Designing a minibinder against an Enterobacterales acetyltransferase

The target is an acetyltransferase from Enterobacterales, possibly a single domain of it: MDGLIIDILNEDAEYNLADFDCGETSLNVFLSDHLRRQHNGKILRGYVLQTQDNVPKVLGYYTLSGSCFERATLPSKTQQKKVPYHNVPSVTLGRLAIDKSLHKQGYGSMLVTHAMRVVYRASLAVGVHGLFVEALNDKAKNFYISLGFTALVGENENSLFYPTTSIEKLFPEG

The starting binder has 71 residues: QTLEEKVEALAAKYLTKKQQKKLMKIVRRFKKYFSSEDEETLAEEIMVFVKLMIRKYRNNDDDDDDDDYVQ

Co-folded model of the target and the binder:
């Protein structure tokens, strides 16, 4: 098998999207019909897990966008006191999908790892308190919890958060 | 100390032998398949991945291959 890479979507490149199936129609359609336009429009940045063919085959993707969420949804007063604003500056992981052929092999967690590095790098240049995600369903919510995301409280029960300070502990030298 | 030795040492502190074997299989696959990346960058990403997977396995989850999406 040829090697794989995870990289930011190339705005001008052609990708082979024809056979992508992650098991969720809405995520399949987003890749085929919406990702490039929204990436090129700077609404979000797309990152693709791809083969190294002349026209790369996409086997997974995720998206990041700048966002914020209400401080009051943080589950403790200690966490809330770290933010002196009503809205917590964050980066949203908006979508994450892996082709069925790669299921059960750790690729979803590897895409989250890659996203955390991107957020860490962004936090060196602009204020980002952490990575925010809105899980599609209970299965997705449990996936993010298992990686150490904290469930937020209030009306958005499927919202989760991973602080930049926790990401930094994953990446420090040594 | 090689990347695999670092991962083995860290995993041994927290995981069962079965979990260690599963994790090492994934790590070797990722090292092979992502080999076009800069070696230092890849090693760092794999160590972060391992730290997250150790947390995941310690929570006694069955298969993490819920894996697929967040939407």
């Amino acid at each position: 098998m040829d090697g794989l890479i995870i990289d930011i979507l190339n705005e001008d490149a052609e990708y082979n999207l024809a056979d992508f199936d992650c098991g969720e129609t809405s995520l399949n359609v987003f890749l085929s019909d919406h990702l490039r336009r929204q990436h090129n429009g700077k609404i979000l940045r797309g990152y693709v897990l791809q083969t190294q063919d002349n026209v790369p085959k996409v086997l997974g993707y995720y998206t990041l966008s700048g966002s914020c969420f209400e401080r009051a949804t943080l589950p403790s007063k200690t966490q809330q006191k770290k933010v002196p604003y009503h809205n917590v500056p964050s980066v949203t992981l908006g979508r994450l999908a892996i082709d069925k052929s790669l299921h059960k092999q750790g690729y979803g967690s590897m895409l989250v790892t890659h996203a955390m590095r991107v957020v860490y790098r962004a936090s060196l240049a602009v204020g980002v308190h952490g990575l925010f995600v809105e899980a599609l369903n209970d299965k997705a919510k449990n996936f993010y919890i298992s990686l150490g995301f904290t469930a937020l409280v209030g009306e958005n029960e499927n919202s989760l958060f991973y602080p930049t300070t926790s990401i930094e502990k994953l990446f420090p030298e040594g | 100390q090689t990347l695999e030795e670092k991962v083995e040492a860290l995993a041994a502190k927290y995981l069962t032998k079965k979990q260690q074997k599963k994790l090492m299989k994934i790590v070797r696959r990722f090292k092979k398949y992502f080999s076009s990346e800069d070696e230092e960058t890849l090693a760092e990403e794999i160590m972060v991945f391992v730290k997250l997977m150790i947390r995941k396995y310690r929570n006694n989850d069955d298969d993490d291959d819920d894996d697929d999406y967040v939407q």

The binder's second helix lies against the target's N-terminal strand and the stretch from Q105 to M110. Its third helix covers a largely nonpolar patch around target T113, M116, L147 and L170, with R117 at one edge. An acidic tail reaches toward target L96 and F143.

All structures and binding effects here are computational predictions, with no experiments behind them. Each candidate makes swaps in the template, the best design so far. Swaps always name binder residues, and they come in pairs, so neither partner's effect is isolated.

1. The first candidate is Y33W/E45Q. Y33 touches target M1 and L4, with a backbone hydrogen bond to L4, while E45 forms a salt bridge with target R117. Against the template, the pair likely loses on binding. W33 keeps the backbone bond and reaches target L102 and Y107. Q45 still touches R117 but cannot pair with its charge. It may be giving up that attraction without gaining anything in return, though the bulkier W33 could also contribute.

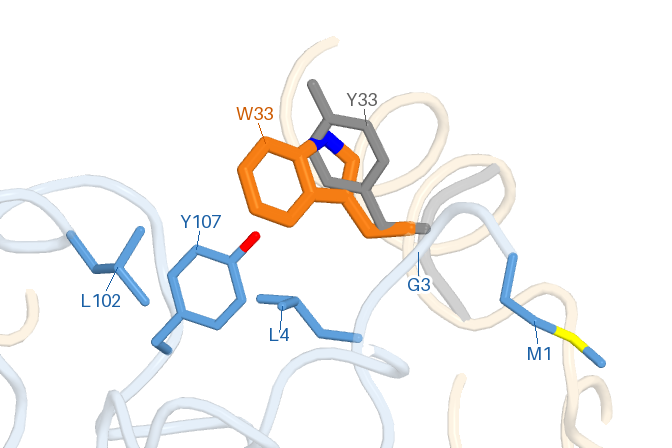
Y33W beside target M1, L4, L102 and Y107, with the old side chain gray, the new one orange and target residues blue. Throughout, dashed lines are the polar contacts of just the one model drawn; the text follows the consensus of the predictions, so the two can differ.

2. Next comes F34H/V70I. F34 nestles among target L4, I5, I6, L49 and Y107, and V70 makes backbone hydrogen bonds with target L96 and L136. The pair is predicted to be strongly unfavorable for binding. H34 only grazes the N-terminal strand, while I70 loses those bonds and shifts to target C22, E24 and L27. A polar histidine is probably a poor substitute for phenylalanine in such an oily pocket.

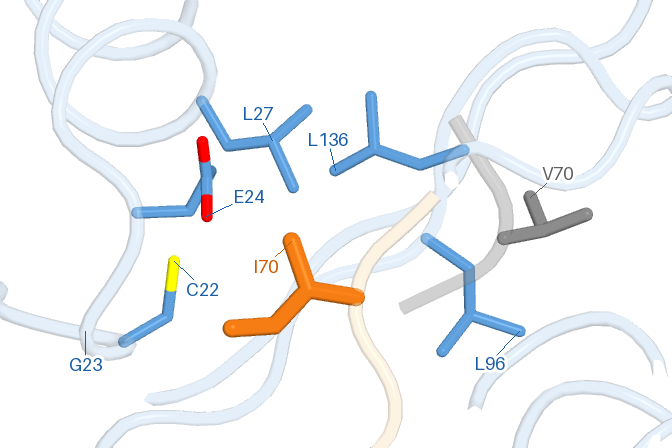
V70I near target C22, E24, L27, L96 and L136, with the old binder laid onto the new pose.

3. L52A/R55F changes the third helix, where L52 rests on target M116 and L170, and R55 on target L147 and G148. Where these swaps are made, modelled affinity slips sharply. F55 keeps arginine's contacts and adds target S146, but A52 hardly reaches the surface. Binder F34 also loses part of its pocket. Removing most of the leucine plausibly leaves a nonpolar hollow unfilled.

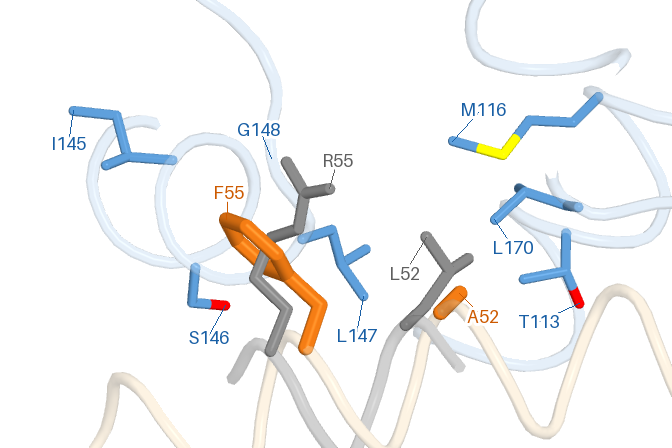
L52A and R55F with target T113, M116, S146, L147, G148 and L170.

4. In V48H/K51R, V48 starts against target T113, L170 and F171, and K51 hydrogen bonds to the backbone of target L170. Predicted affinity for this variant goes down steeply. No reliable bound arrangement emerges, so there are no new contacts to read. One possibility is that histidine is too large and polar for valine's seat.

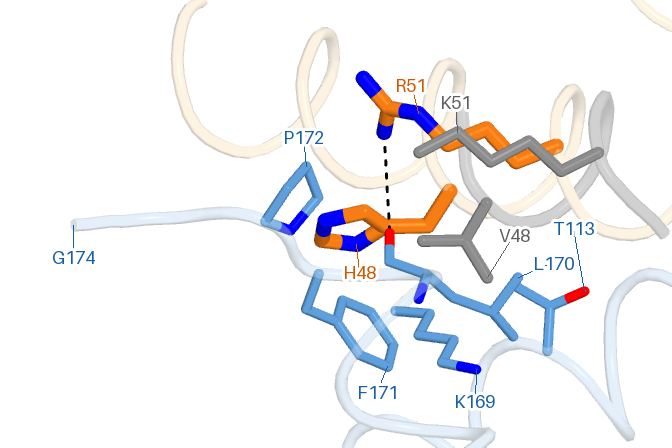
V48H and K51R near target T113, K169, L170, F171 and P172.

5. D66N/Y69V alters the tail. D66 touches target K139 and F143, and Y69 touches target E24, L27, A97 and L136. Engineered into the template, the pair is expected to roughly preserve binding, and the template stays. N66 makes only glancing contact, V69 moves to target L96, F143 and Y144, and neighboring backbone bonds rearrange. The tail seems able to trade one set of contacts for another.

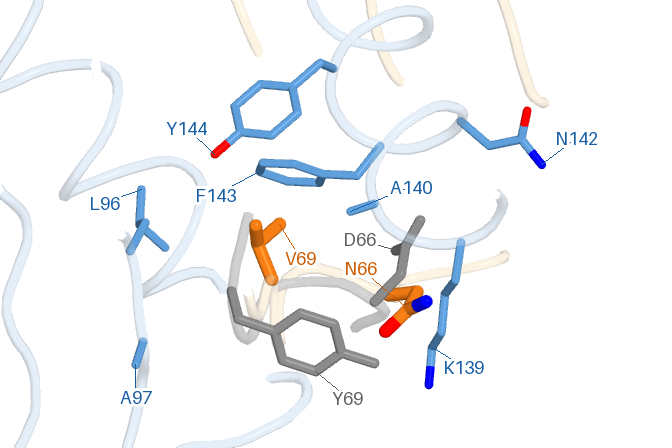
D66N and Y69V near target L96, A97, K139, F143 and Y144.

6. R29E/L52Y replaces R29, which hydrogen bonds to the backbone of target Q105, and L52, the contact for target M116 and L170. Against the template, it likely loses on binding by a wide margin. The complex cannot be modelled with confidence. Tyrosine may overfill the leucine site, and glutamate cannot donate arginine's hydrogen bond, so either could be responsible.

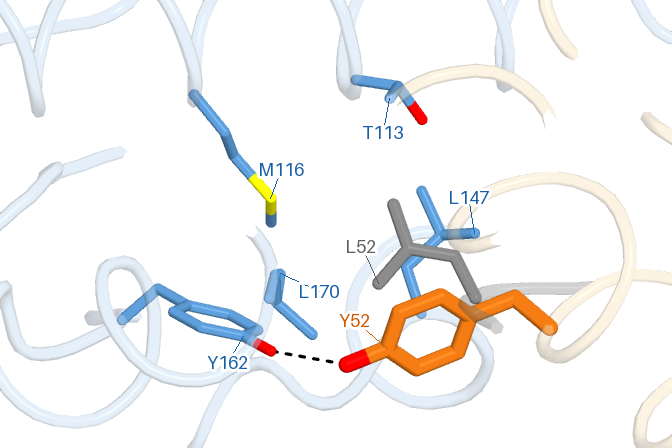
L52Y among target T113, M116, L147, Y162 and L170.

7. F30M/Y33D removes two aromatic rings: F30 lies on target G106, Y107 and M110, and Y33 on target M1 and L4. The pair is computed to be about neutral for binding and is not kept. M30 retains only M110. D33 keeps the backbone bond to L4 and adds hydrogen bonds to target M1, G3 and Y107. These may offset the lost packing, or neither ring may be essential.

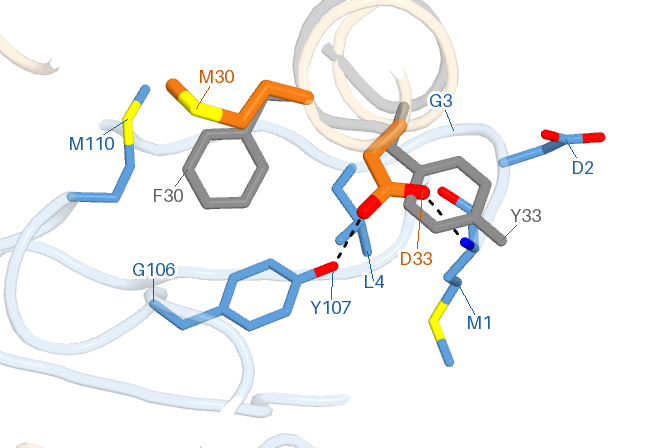
F30M and Y33D with target M1, G3, L4, G106, Y107 and M110.

8. F34M/F49R changes F34, in the pocket by target L4 and I6, and F49, which covers target G106, S109, M110 and T113. Where both swaps are made, predicted affinity drops heavily. No dependable pose is found. Arginine would bring a charge onto a surface that phenylalanine shields from water, a likely cost, and flexible methionine may fill the other pocket less well than a ring.

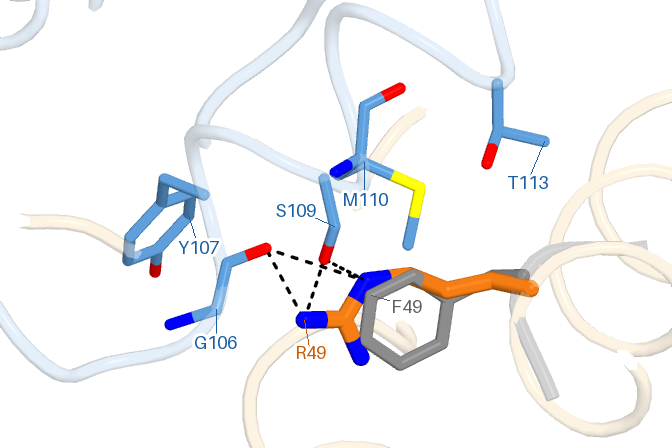
F49R beside target G106, Y107, S109, M110 and T113.

9. L52I/D66S pairs changes to L52, on target M116 and L170, and D66, on target K139 and F143. Predicted affinity for the variant goes far down. I52 touches target T113, L147 and L170 but misses M116, and S66 just brushes the target. Binder residues 33 and 34 also lose contacts with the N-terminal strand. Together with the alanine and tyrosine candidates, this suggests that position 52 needs leucine's particular shape.

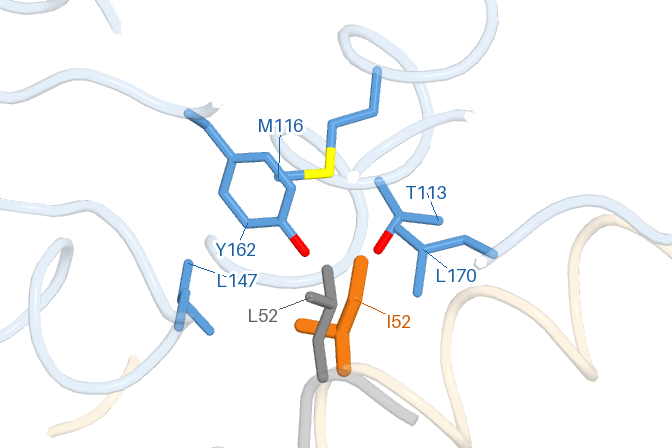
L52I among target T113, M116, L147, Y162 and L170.

10. F30Y/D64A adds a hydroxyl to the ring that meets target G106, Y107 and M110, and trims an aspartate with no steady partner. Engineered into the template, it is predicted to loosen binding. Y30 keeps only M110, A64 makes no lasting contact, and the tail loses backbone bonds to target L96 and I98. Similar losses appear in candidates 5 and 7 without a predicted penalty, so the contacts leave this result unexplained.

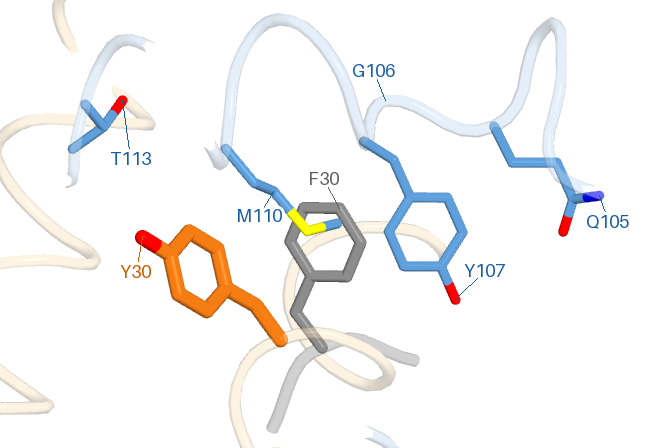
F30Y near target Q105, G106, Y107, M110 and T113.

11. Y33A/R55H shortens Y33, beside target M1 and L4, and R55, on target L147 and G148. Against the template, the pair likely wins on binding, and it becomes the new template. A33 keeps the backbone bond to L4, which needs no large side chain, and H55 keeps both of arginine's contacts. Binder R29 now reaches target Y107, and binder L52 reaches target T113. Smaller side chains may let the helices settle better.

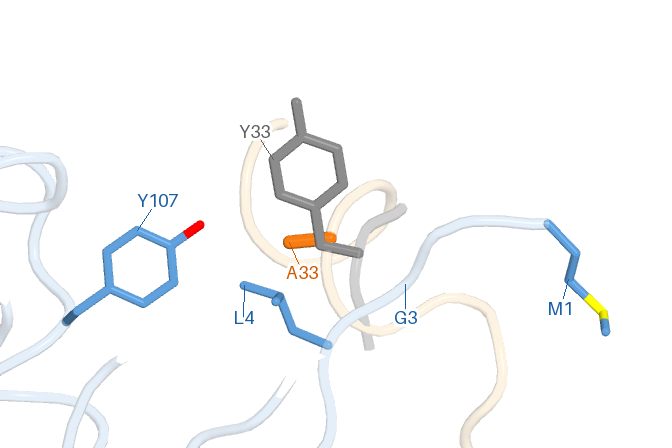
Y33A beside target M1, G3, L4 and Y107.

12. Y69D/V70A returns to the tail, which lies differently in this template: Y69 touches target K139, A140 and F143, and V70 touches target E24 and L27. The pair is modelled as about neutral for binding, so the template stands. D69 moves to target H103, and A70 to target F143 and Y144. Again the tail finds other partners, suggesting that little depends on these particular side chains.

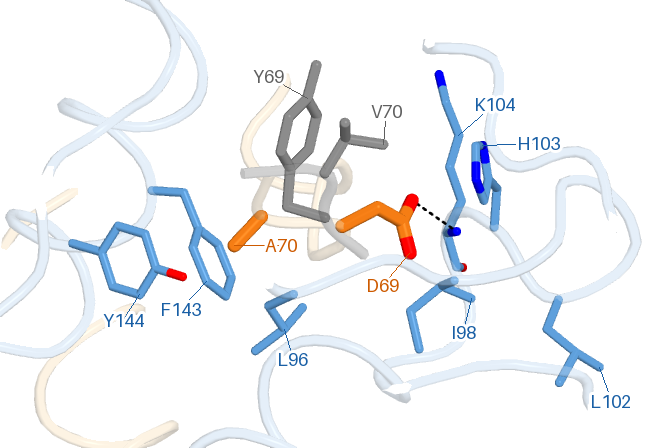
Y69D and V70A near target L96, H103, K104, F143 and Y144.

13. E37Q/E45L removes two negative charges. E37 touches target I5, and E45 holds the salt bridge with target R117. Where these swaps are made, predicted affinity climbs, and both carry forward. Q37 stays on I5 and hydrogen bonds to the backbone of target I6. L45 packs against target M110, T113, H114 and R117. Unlike the glutamine in candidate 1, leucine seems to repay the lost bridge with broad nonpolar contact, though Q37 may share the credit.

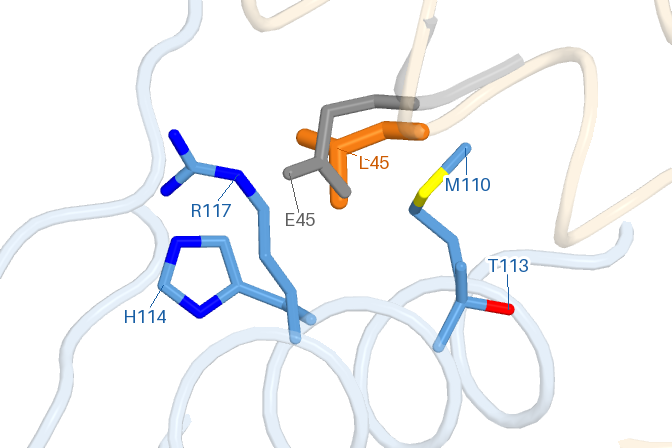
E45L with target M110, T113, H114 and R117.

14. S36I/E44W enlarges S36, next to target G3 and Q52, and E44, which in this template touches target F171 and forms a salt bridge with R117. Predicted affinity for the variant goes down. I36 meets target L4 and Q52, and W44 spreads over target M116, R117, I167 and F171. The extra packing may not make up for the lost charge pair, or a branched residue may strain the binder's loop.

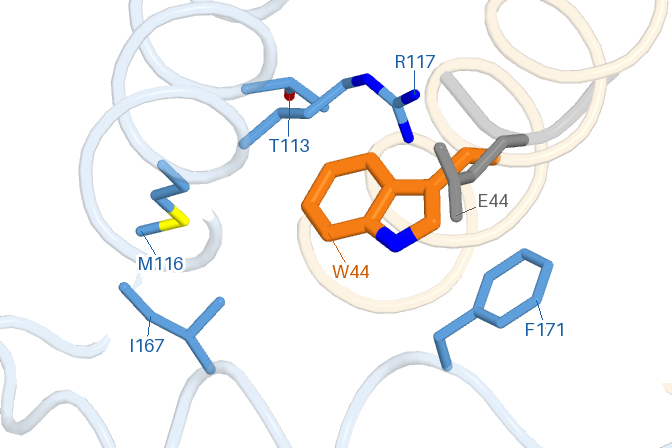
E44W near target T113, M116, R117, I167 and F171.

15. F34W/S36V changes F34, whose pocket now includes target M110, and S36, beside target G3 and Q52. Engineered into the template, the pair is expected to loosen binding greatly. W34 retains only target I6 and M110, V36 touches target I5 and Q52, and binder A33 loses a backbone bond to G3. Tryptophan is probably too big to seat properly. With the histidine and methionine candidates, this points to a pocket that suits phenylalanine closely.

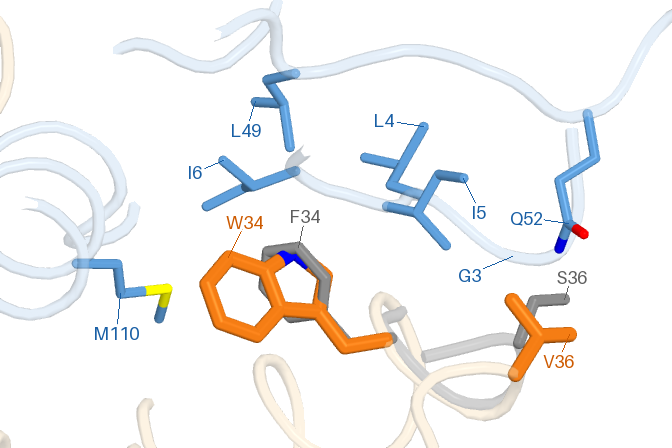
F34W and S36V among target L4, I5, I6, L49, Q52 and M110.

16. F30L/Q71N replaces F30, on target G106, Y107 and M110, and the terminal Q71, which hydrogen bonds to target L93, L96, E134 and Y144. Against the template, it likely ties on binding and is set aside. L30 still covers Y107 and M110. N71 keeps the bond to L93 and rests on target R95 and Y144. Leucine appears to supply enough nonpolar surface, and the other terminal bonds look dispensable.

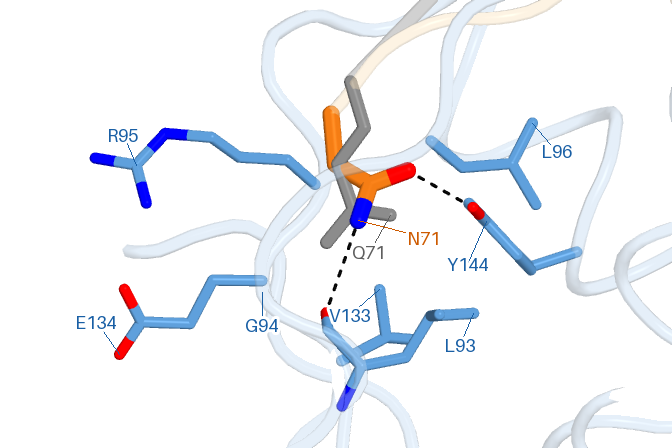
Q71N near target L93, R95, L96, E134 and Y144.

17. T41E/Q71N combines a swap at T41, which only skims target R117, with the same shortening of Q71 and its reach to target L93, L96, E134 and Y144. The pair is predicted to be roughly neutral for binding and is not adopted. E41 forms a salt bridge with R117, while N71 now touches only target L136. The bridge may add little because binder E44 already pairs with that arginine, or losses at the tail may cancel it.

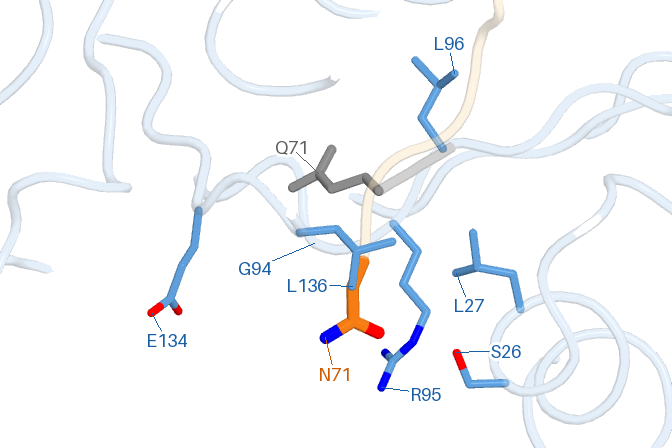
Q71N near target L27, R95, L96, E134 and L136.

The best design is candidate 13, which carries Y33A/E37Q/E45L/R55H. It has a confidently modelled interface and is predicted to bind better than the starting binder: QTLEEKVEALAAKYLTKKQQKKLMKIVRRFKKAFSSQDEETLAELIMVFVKLMIHKYRNNDDDDDDDDYVQ

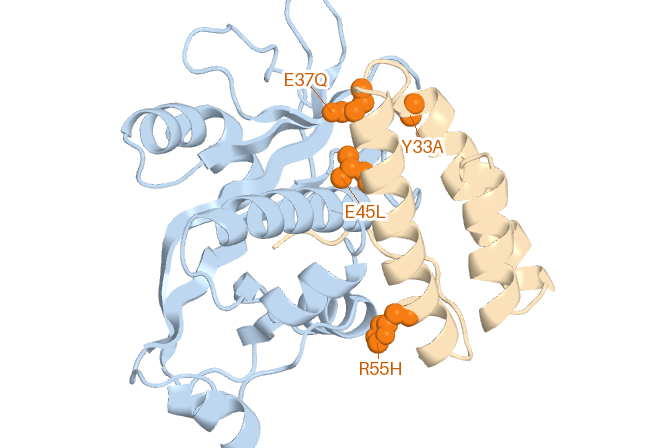
The final complex, with the target pale blue, the binder pale orange and side chains that differ from the start as orange spheres.

For this target, the predictions favor a well-fitted nonpolar core. Binder F34 belongs in the pocket formed by target L4, I6, L49 and Y107, and binder L52 against target M116 and L170. Every candidate that changes either has much weaker predicted binding, although each carries a second swap. Binder V48 and F49 also appear best left nonpolar, and leucine at 45 extends their patch across target M110, T113 and H114.

Around that core, the predictions favor a small residue at binder position 33 that keeps its backbone bond to target L4, glutamine at 37 to bond with target I6, and histidine at 55 over target L147. They also support keeping binder E44 beside target R117 and the hydrogen bonds from binder R29 and K51. Position 30 accepts phenylalanine, leucine or methionine, and the tail tolerates several swaps without a predicted gain. Avoid polar or charged groups in the core, reshaping positions 34 and 52, and branched residues at 36. Extra bulk deserves caution too, since every tryptophan candidate lowers predicted affinity, even when it touches more of the target.